Redesigning an antibody Fv against a PemK/MazF family toxin from Campylobacter upsaliensis

The target is a type II toxin-antitoxin system toxin of the PemK/MazF family, from Campylobacter upsaliensis, and the binder is an antibody Fv with one heavy and one light variable domain. Everything here, structures and outcomes alike, is an in silico prediction resting on a model's own scoring of the interface, and nothing has been measured. Residues are numbered sequentially along each chain shown.

Target sequence: MILTRQGEIWLVNFYPSVGSEIQKLRPAVIVDDDSLATKMQNIRFIIPITSWRDKFDKHKAFIKIDSNQANGLSNTSAFSIKQAKYASLTRFHKKIGFVEQDLIIKLHERFIYFLNPYLKIVDSRFN
Starting design, heavy and light chains: VH: QVQLQQSDAELVKPGASVKISCKASGYTFTDDEMHWAKQKPEQGLEWIGYIDPDDGEAKYNEKFKGKATLTADKSSSTAYMQLNSLTSEDSAVYFCKRDSTGHWGQGTTLTVSS VL: DIQMTQSPASLSVSVGETVTITCRASENVKYTLAWYQQKQGKSPQLLVYAIDILADGVPSRFSGSGSGTQYSLKINSLQSEDFGSYYCQHNPGDLITFGGGTRLEIK

Here is the predicted structure of the unmutated complex.
């Protein structure tokens, strides 16, 4: 069984495999709660990561991230918020890094914006 | 079944232009970037650039800026590469390739001869 | 741009031997390294991606390894169908670089 934690970045297979066709692996960050995930059996909620493009600038559906040693990304990238989904752990191939909690909170806020833009996350660590 | 069918071999004179096509089938054309590569006889592969068929944005290897122009037609699921101001150095086999998989076109041989 | 230096340029070997082809990158390429096989007159075919993951349908005698700036493709117990050219590739998602290639000839 693959052990996963919130904030980890994995290479994930997003395409169905039929026969011997080669599938695209894309990096994705795990964003769901770890303790709740143990009850959901073999799935995690992920946000795909794609290469940065200038057209993403100032688009709320994308959050920019620079590559670094900790996150394991190979180039300047973007979280694709509207493509967030549950994915089976069977699609997870390789852990390549992780991101800090402050960035996870930002991703949560942006995802909630698309669900209900009138809700705000209150971070109890600072109140 | 994924297929990338390229246009036929071309024999052209120096200074001319040529447009090579790559017709995609077996997947949603706009879901994936299309790359192009050059291979001269007995030599390695050189990357030319890619086209995003969804919005028409292209990116080029600096060596091929001004030489190659990449376009895509959503309605026919076809990517195109135009090569301008042809010289004998442009004689090669040219491939199209999907970004996300190992699917390549069969190659188009271009011969530039005086 | 990242440069990929591949060695050897050519190699003659017998069926059953073990072959190692190397690719040196000018910078750390992390996970975005792949290997392709090309038979004469054919399109390249993916063998290995993400350094060490075999493409579907590729025999287990092929393996990839490496980290940082040094990467290898290993072929154990070479078969007659393995002759051709081999290329490493770096693809971070925008700029692609190929190695210069290795021609593998069967004695």
């Amino acid at each position: 069984m693959i052990l996963t934690r919130q904030g980890e970045i994995w290479l994930v297979n997003f395409y169905p495999s039929v026969g011997s066709e080669i599938q695209k692996l894309r990096p994705a960050v795990i964003v769901d709660d770890d303790s709740l995930a143990t009850k959901m059996q073999n799935i995690r909620f992920i946000i795909p990561i794609t290469s940065w493009r200038d057209k993403f600038d100032k688009h709320k559906a994308f959050i920019k991230i620079d590559s670094n040693q900790a996150n394991g990304l190979s180039n300047t990238s973007a979280f694709s918020i509207k493509q967030a989904k549950y994915a089976s752990l069977t699609r997870f191939h390789k852990k390549i890094g992780f991101v800090e909690q402050d960035l996870i909170i930002k991703l949560h806020e942006r995802f909630i914006y698309f669900l209900n833009p009138y809700l705000k996350i209150v971070d109890s660590r600072f109140n | 079944q994924v297929q990338l069918q390229q246009s036929d071999a071309e024999l052209v004179k120096p200074g001319a232009s040529v447009k090579i096509s790559c017709k995609a089938s077996g997947y949603t054309f706009t879901d994936d970037e299309m790359h192009w590569a050059k291979q001269k006889p007995e030599q390695g592969l050189e990357w030319i650039g890619y086209i995003d068929p969804d919005d028409g944005e292209a990116k080029y290897n600096e060596k091929f800026k001004g030489k190659a122009t990449l376009t895509a037609d959503k309605s026919s699921s076809t990517a195109y590469m135009q090569l301008n101001s042809l010289t004998s150095e442009d004689s090669a086999v040219y491939f199209c390739k999907r970004d996300s998989t190992g699917h390549w076109g069969q190659g188009t041989t271009l011969t530039v001869s005086s | 741009d990242i440069q990929m230096t591949q060695s050897p340029a050519s190699l003659s070997v017998s069926v059953g031997e073990t072959v190692t082809i190397t690719c040196r990158a000018s910078e750390n390429v992390k996970y975005t390294l792949a290997w392709y096989q090309q038979k004469q007159g054919k399109s390249p075919q993916l063998l290995v991606y993400a350094i060490d993951i075999l493409a579907d349908g590729v025999p287990s005698r092929f393996s990839g390894s490496g980290s940082g700036t040094q990467y290898s493709l290993k072929i154990n117990s070479l078969q007659s169908e393995d002759f051709g050219s081999y290329y490493c590739q770096h693809n971070p998602g925008d700029l692609i670089t190929f190695g210069g290639g290795t021609r593998l000839e069967i004695k």

The starting design sits with its two chains on different kinds of surface. The heavy chain brings acidic residues to a basic patch of the target: D32 and D99 form salt bridges with target K24, while D52 and D55 reach target R53 and K55. The light chain covers a greasier area. Its Y31 packs against target L11 and I96, L46 and A55 against I22, and Y49 against L25. Around these, light K30 hydrogen-bonds to the backbone of target L73, and light P92 uses its own backbone to hydrogen-bond with S51 and N75.

The first candidate carries two mutations, heavy D to Y at position 55 and light G to Y at position 93. Against the best design so far, here the starting design, it likely loses on binding, so the start is kept. Heavy D55 makes salt bridges with target R53 and K55, and a tyrosine has no negative charge to offer them, which may be part of the cost. Light G93 lies near S51 and N75 with little contact. The model gives no reliable placement for either new side chain, so the two effects can't be separated.

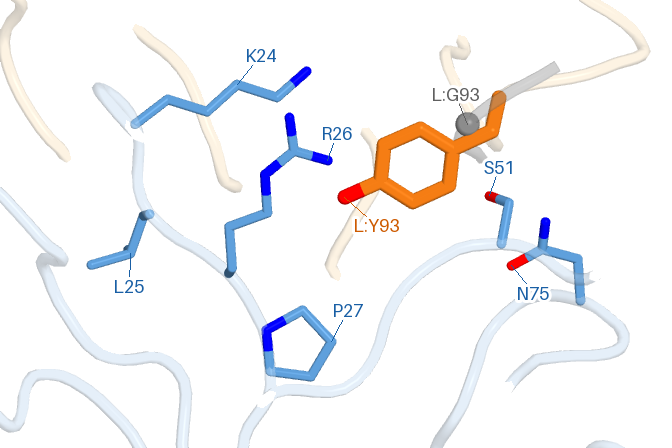
Light G93Y in close-up, with the old side chain gray, the new one orange and target residues K24, L25, R26, P27, S51 and N75 blue. Here and below, any dashes link polar atoms that lie close in one sampled model; the discussion ignores those that don't recur across predictions.

The next candidate combines heavy D to L at position 31 with light Y to R at position 49. Its predicted affinity for the target is lower than that of the best design so far, which stays unchanged. Heavy D31 has no steady contact to lose. Light Y49 does, since it packs on target L25, and a charged arginine is probably a poorer partner for that leucine. The new contacts are not predicted with confidence, so this remains an inference.

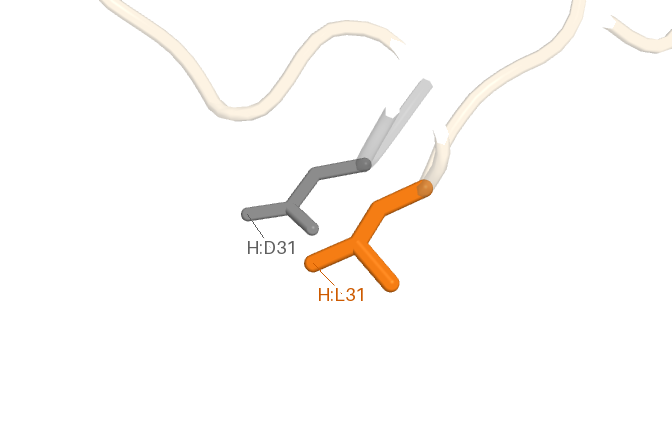
Heavy D31L in close-up, laid onto the earlier design's pose, with no target residue close enough to be drawn.

Now heavy D to E at position 55 comes together with light Y to S at position 31. After these mutations the predicted affinity is again lower, and the starting design carries on. Light Y31 packs on target L11 and I96, and serine is too small and polar to replace that aromatic surface, a plausible reason for the loss. The heavy mutation keeps the negative charge but lengthens the side chain. Whether that hurts by itself is unclear, because the model doesn't settle on a pose.

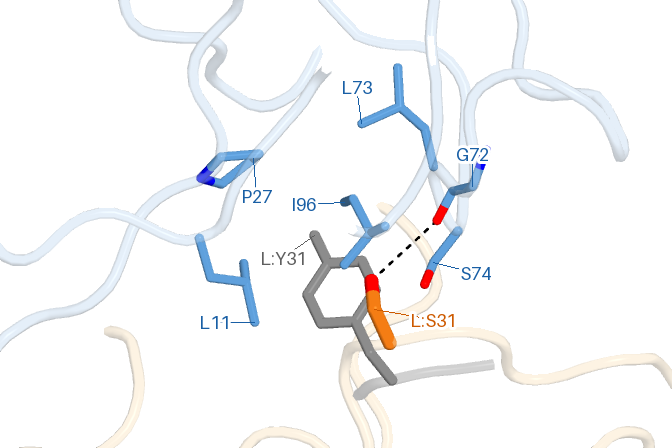
Light Y31S in close-up, with target residues L11, P27, G72, L73, S74 and I96.

Another candidate changes only the heavy chain, D to Y at position 52 and S to V at position 100. Against the best design so far, it likely loses on binding and is set aside. Heavy D52 packs on target R53 and pairs with both R53 and K55, so its replacement by an uncharged tyrosine probably gives up useful charge attraction. S100 packs on target K24 and shares a backbone-to-backbone hydrogen bond with it. What valine does there can't be read from the uncertain model.

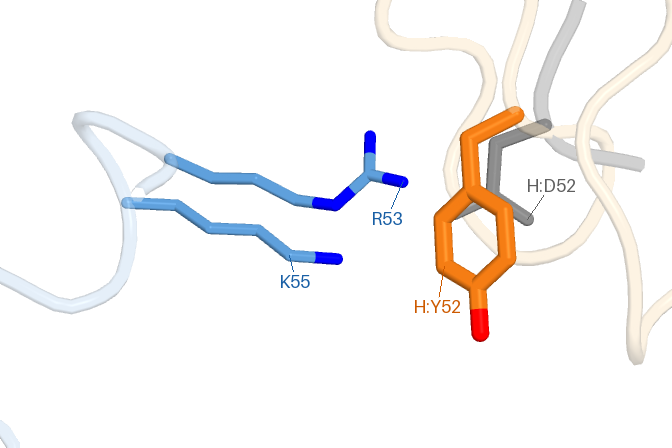
Heavy D52Y in close-up, with target residues R53 and K55.

Two light-chain mutations follow, Y to F at position 31 and D to Q at position 56. The candidate's predicted affinity is lower than the best design's, and the start still stands. Phenylalanine keeps the aromatic ring of Y31 and drops only its hydroxyl, while D56, which packs on target S20, gives way to a neutral side chain. Neither new contact is modelled confidently, and the old ones don't show which mutation matters.

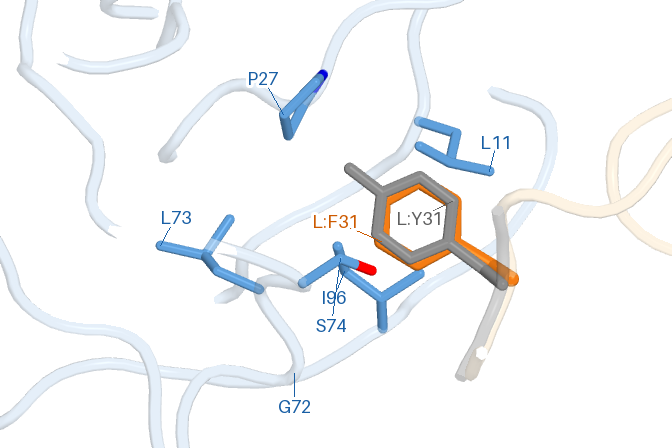
Light Y31F in close-up, with target residues L11, P27, G72, L73, S74 and I96.

The next candidate has heavy E to D at position 33 and heavy E to D at position 57. After both mutations the predicted affinity is higher, and this becomes the best design so far. Neither glutamate has a steady contact with the target. As aspartates, D33 forms a salt bridge with target R53 and D57 packs on K55. Charge is unchanged at both positions, so the shorter side chain may simply suit this spot better. Heavy D32 and R98 also gain hydrogen bonds to target Y15. The two mutations arrive together and share the credit.

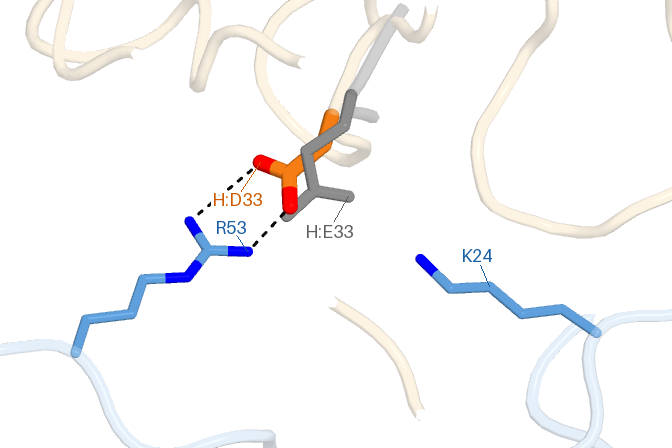
Heavy E33D in close-up, with target residues K24 and R53.

On that new design, heavy D to T at position 55 is paired with light Y to D at position 31. Against the best design so far, this candidate likely loses on binding by a wide margin, and it is not kept. Heavy D55 holds a salt bridge with target K55 that threonine, being uncharged, can't make. Light Y31 packs on L11 and I96, where an aspartate would put a charge against greasy side chains. Either could explain a large loss, though the pose is not reliable enough to divide it.

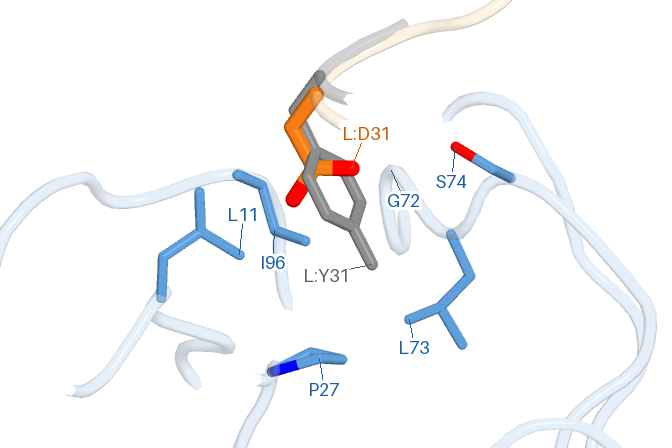
Light Y31D in close-up, laid onto the earlier design's pose, with target residues L11, P27, G72, L73, S74 and I96.

Here heavy S to D at position 100 joins light A to V at position 50. The candidate's predicted affinity is higher than that of the best design so far, and it takes over that place. Heavy S100 packs on target K24, whereas D100 forms a salt bridge with R26, a natural match of opposite charges. Light A50 gives up a hydrogen bond from its backbone to K94, and the larger V50 packs on L25 instead. Both changes look favorable, but they were only tried together.

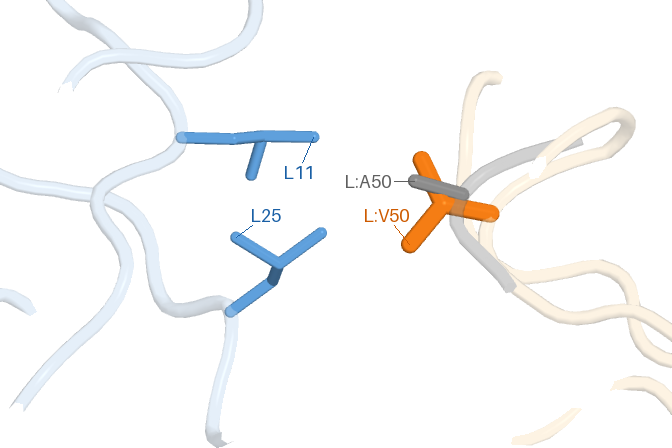
Light A50V in close-up, with target residues L11 and L25.

Next come light K to R at position 30 and light A to V at position 55. After these mutations the predicted affinity is much higher, and the candidate becomes the best design so far. R30 keeps the hydrogen bonds that K30 makes to the backbone of target N68 and L73, and its packing spreads from G72 to L73 and S74. A55 has no steady contact, while V55 packs on I22, where a larger greasy side chain plausibly helps. On the heavy chain, V2 now packs on G19 and Y27 on V18, while the salt bridges from D32 to K24 and D99 to R26 disappear. The gain therefore comes despite some lost charge pairing.

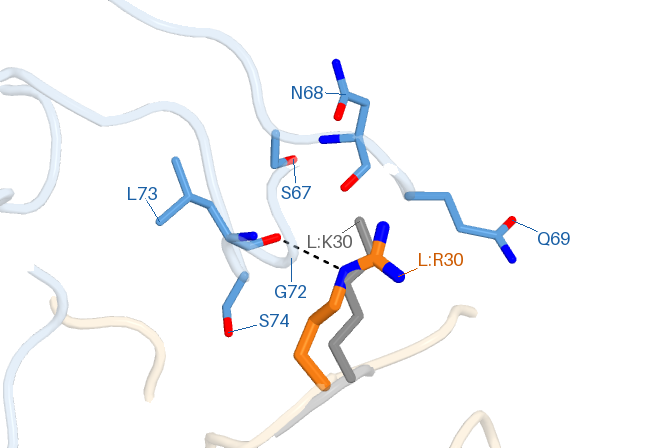
Light K30R in close-up, with target residues S67, N68, Q69, G72, L73 and S74.

Three mutations come together now: heavy A to T at position 58, light Y to W at position 31 and light D to N at position 94. Against the best design so far, the candidate likely wins on binding, and it is carried forward. Light Y31 packs on L11 and I96, and the larger W31 also reaches P27 and L73, which may account for part of the gain. D94 hydrogen-bonds to target N75, while N94 packs on S51 and hydrogen-bonds to the backbone of W52. Heavy position 58 has no steady contact before or after, so its contribution is unexplained.

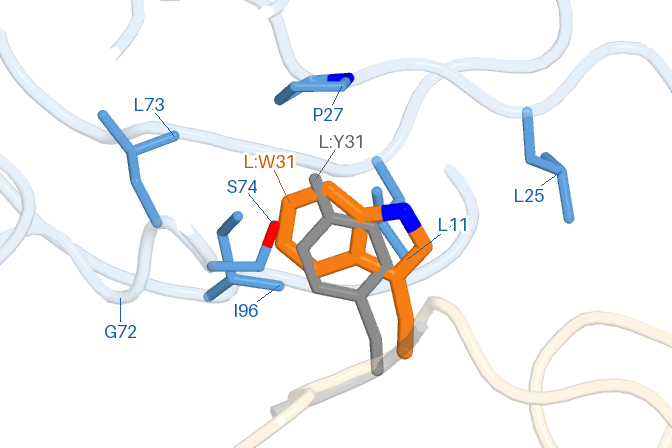
Light Y31W in close-up, with target residues L11, L25, P27, G72, L73, S74 and I96.

The following candidate has heavy Y to I at position 27 and heavy Y to R at position 50. Its predicted affinity is far lower than that of the best design so far, which remains in place. Heavy Y50 packs on target R53 and hydrogen-bonds to it, whereas R50 sets one positive charge close to another, a likely source of repulsion. Y27 packs on V18, and I27 finds no steady contact. Heavy D52 and D55 now pair with R53, but those new salt bridges evidently don't rescue the prediction.

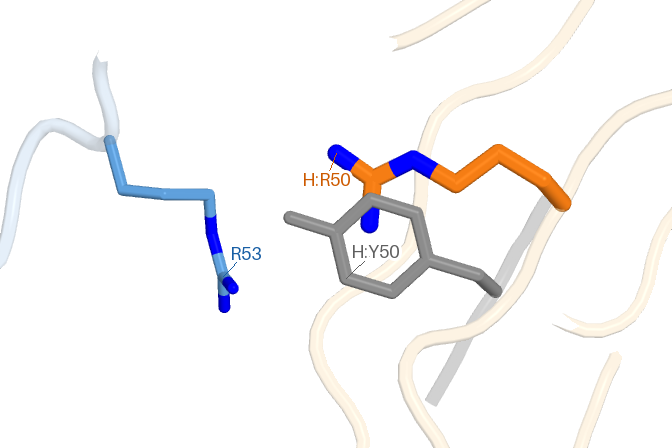
Heavy Y50R in close-up, with target residue R53.

Position 50 changes again, heavy Y to W, alongside light N to L at position 94. After these mutations the predicted affinity is lower, and the best design so far is unchanged. W50 still packs on target R53 but loses the hydrogen bond. Light N94 packs on S51 and hydrogen-bonds to the backbone of W52, and leucine, with no polar group in its side chain, keeps only slight contact there. The loss of polar contacts at both positions is a reasonable explanation, without showing which counts for more.

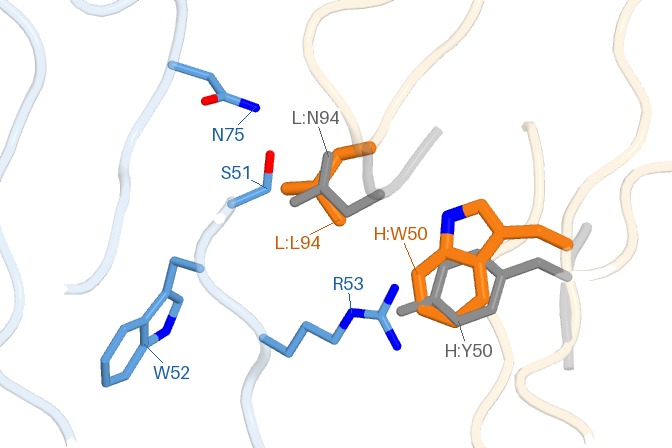
Light N94L and heavy Y50W in close-up, with target residues S51, W52, R53 and N75.

Another triple candidate brings heavy D to E at position 57, light W to H at position 31 and light P to T at position 92. Against the best design so far, it likely loses on binding, and heavily, so it goes no further. Light W31 packs on L11, P27, L73 and I96, while the smaller, more polar H31 keeps only L11 and I96, which probably costs something. T92 packs on S74 in place of P92's contacts with S51 and N75. Heavy E57 actually gains a salt bridge with R53, but D33 loses its own and Y50 lets go of the same arginine.

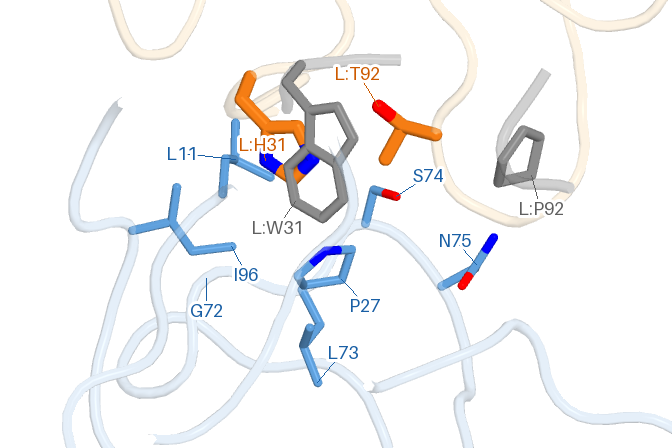
Light W31H and light P92T in close-up, with target residues L11, P27, G72, L73, S74, N75 and I96.

The next candidate pairs heavy Y to W at position 27 with light V to W at position 50. Its predicted affinity for the target is far lower than the best design's, and it is not kept. Light V50 packs on L25, and W50 makes more contact, with L11, L25 and P27 and a hydrogen bond to the backbone of L25. Yet the whole pose shifts. Heavy W27 has no steady contact where Y27 packs on V18, and R98 and T101 lose their contacts with V18 and S20. The bulk of the new tryptophans may be what disturbs the fit.

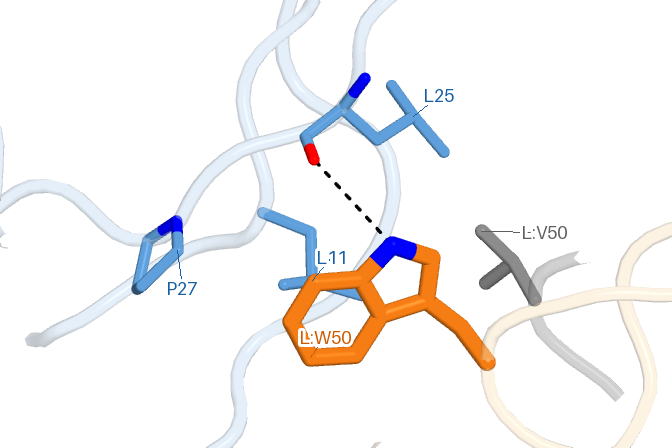
Light V50W in close-up, with target residues L11, L25 and P27.

That was the last candidate. The overall best is the one with heavy A58T, light Y31W and light D94N added to the earlier gains, and its affinity is predicted to be far higher than that of the starting design.

Final design, heavy and light chains: VH: QVQLQQSDAELVKPGASVKISCKASGYTFTDDDMHWAKQKPEQGLEWIGYIDPDDGDTKYNEKFKGKATLTADKSSSTAYMQLNSLTSEDSAVYFCKRDDTGHWGQGTTLTVSS VL: DIQMTQSPASLSVSVGETVTITCRASENVRWTLAWYQQKQGKSPQLLVYVIDILVDGVPSRFSGSGSGTQYSLKINSLQSEDFGSYYCQHNPGNLITFGGGTRLEIK

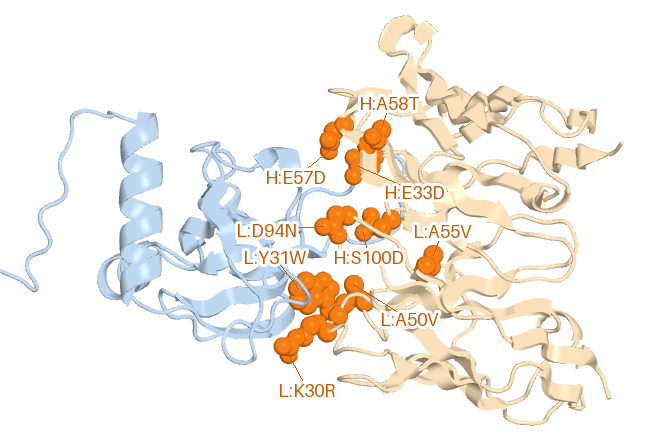
The whole final complex, with the target pale blue, the binder pale orange, and the side chains that differ from the start shown as orange spheres.

What the predictions favor for this target is a division of labor. The heavy chain should meet the basic residues R26, R53 and K55 with acidic side chains. In the final model D33 pairs with R53, D52 and D55 with K55, and D100 with R26, while D57 packs on K55. Every replacement tried at D55, including glutamate, came in a losing candidate, as did D52Y. At position 57 the change from glutamate to aspartate came with a gain and the reverse with a loss, though always alongside other mutations. Heavy Y50 is best left as a tyrosine that can both pack on R53 and hydrogen-bond to it, and a positive charge there is to be avoided. Heavy Y27 also seems worth keeping, since both isoleucine and tryptophan lost its contact with V18.

The light chain should offer greasy surface of the right size. Position 31 favors a large aromatic side chain over L11 and I96: tryptophan came with a gain, while serine, aspartate and histidine came with losses. Phenylalanine lost too, in a pair that leaves its own effect open. Valine suits positions 50 and 55, against L25 and I22, but tryptophan at 50 came with a shifted pose, so more contact is not always better. Arginine at position 30 and asparagine at 94 supply hydrogen bonds to the target's backbone, and leucine at 94 gives its bond up. Since every candidate combined mutations, these remain preferences of the model, and testing them one at a time would be the way to firm them up.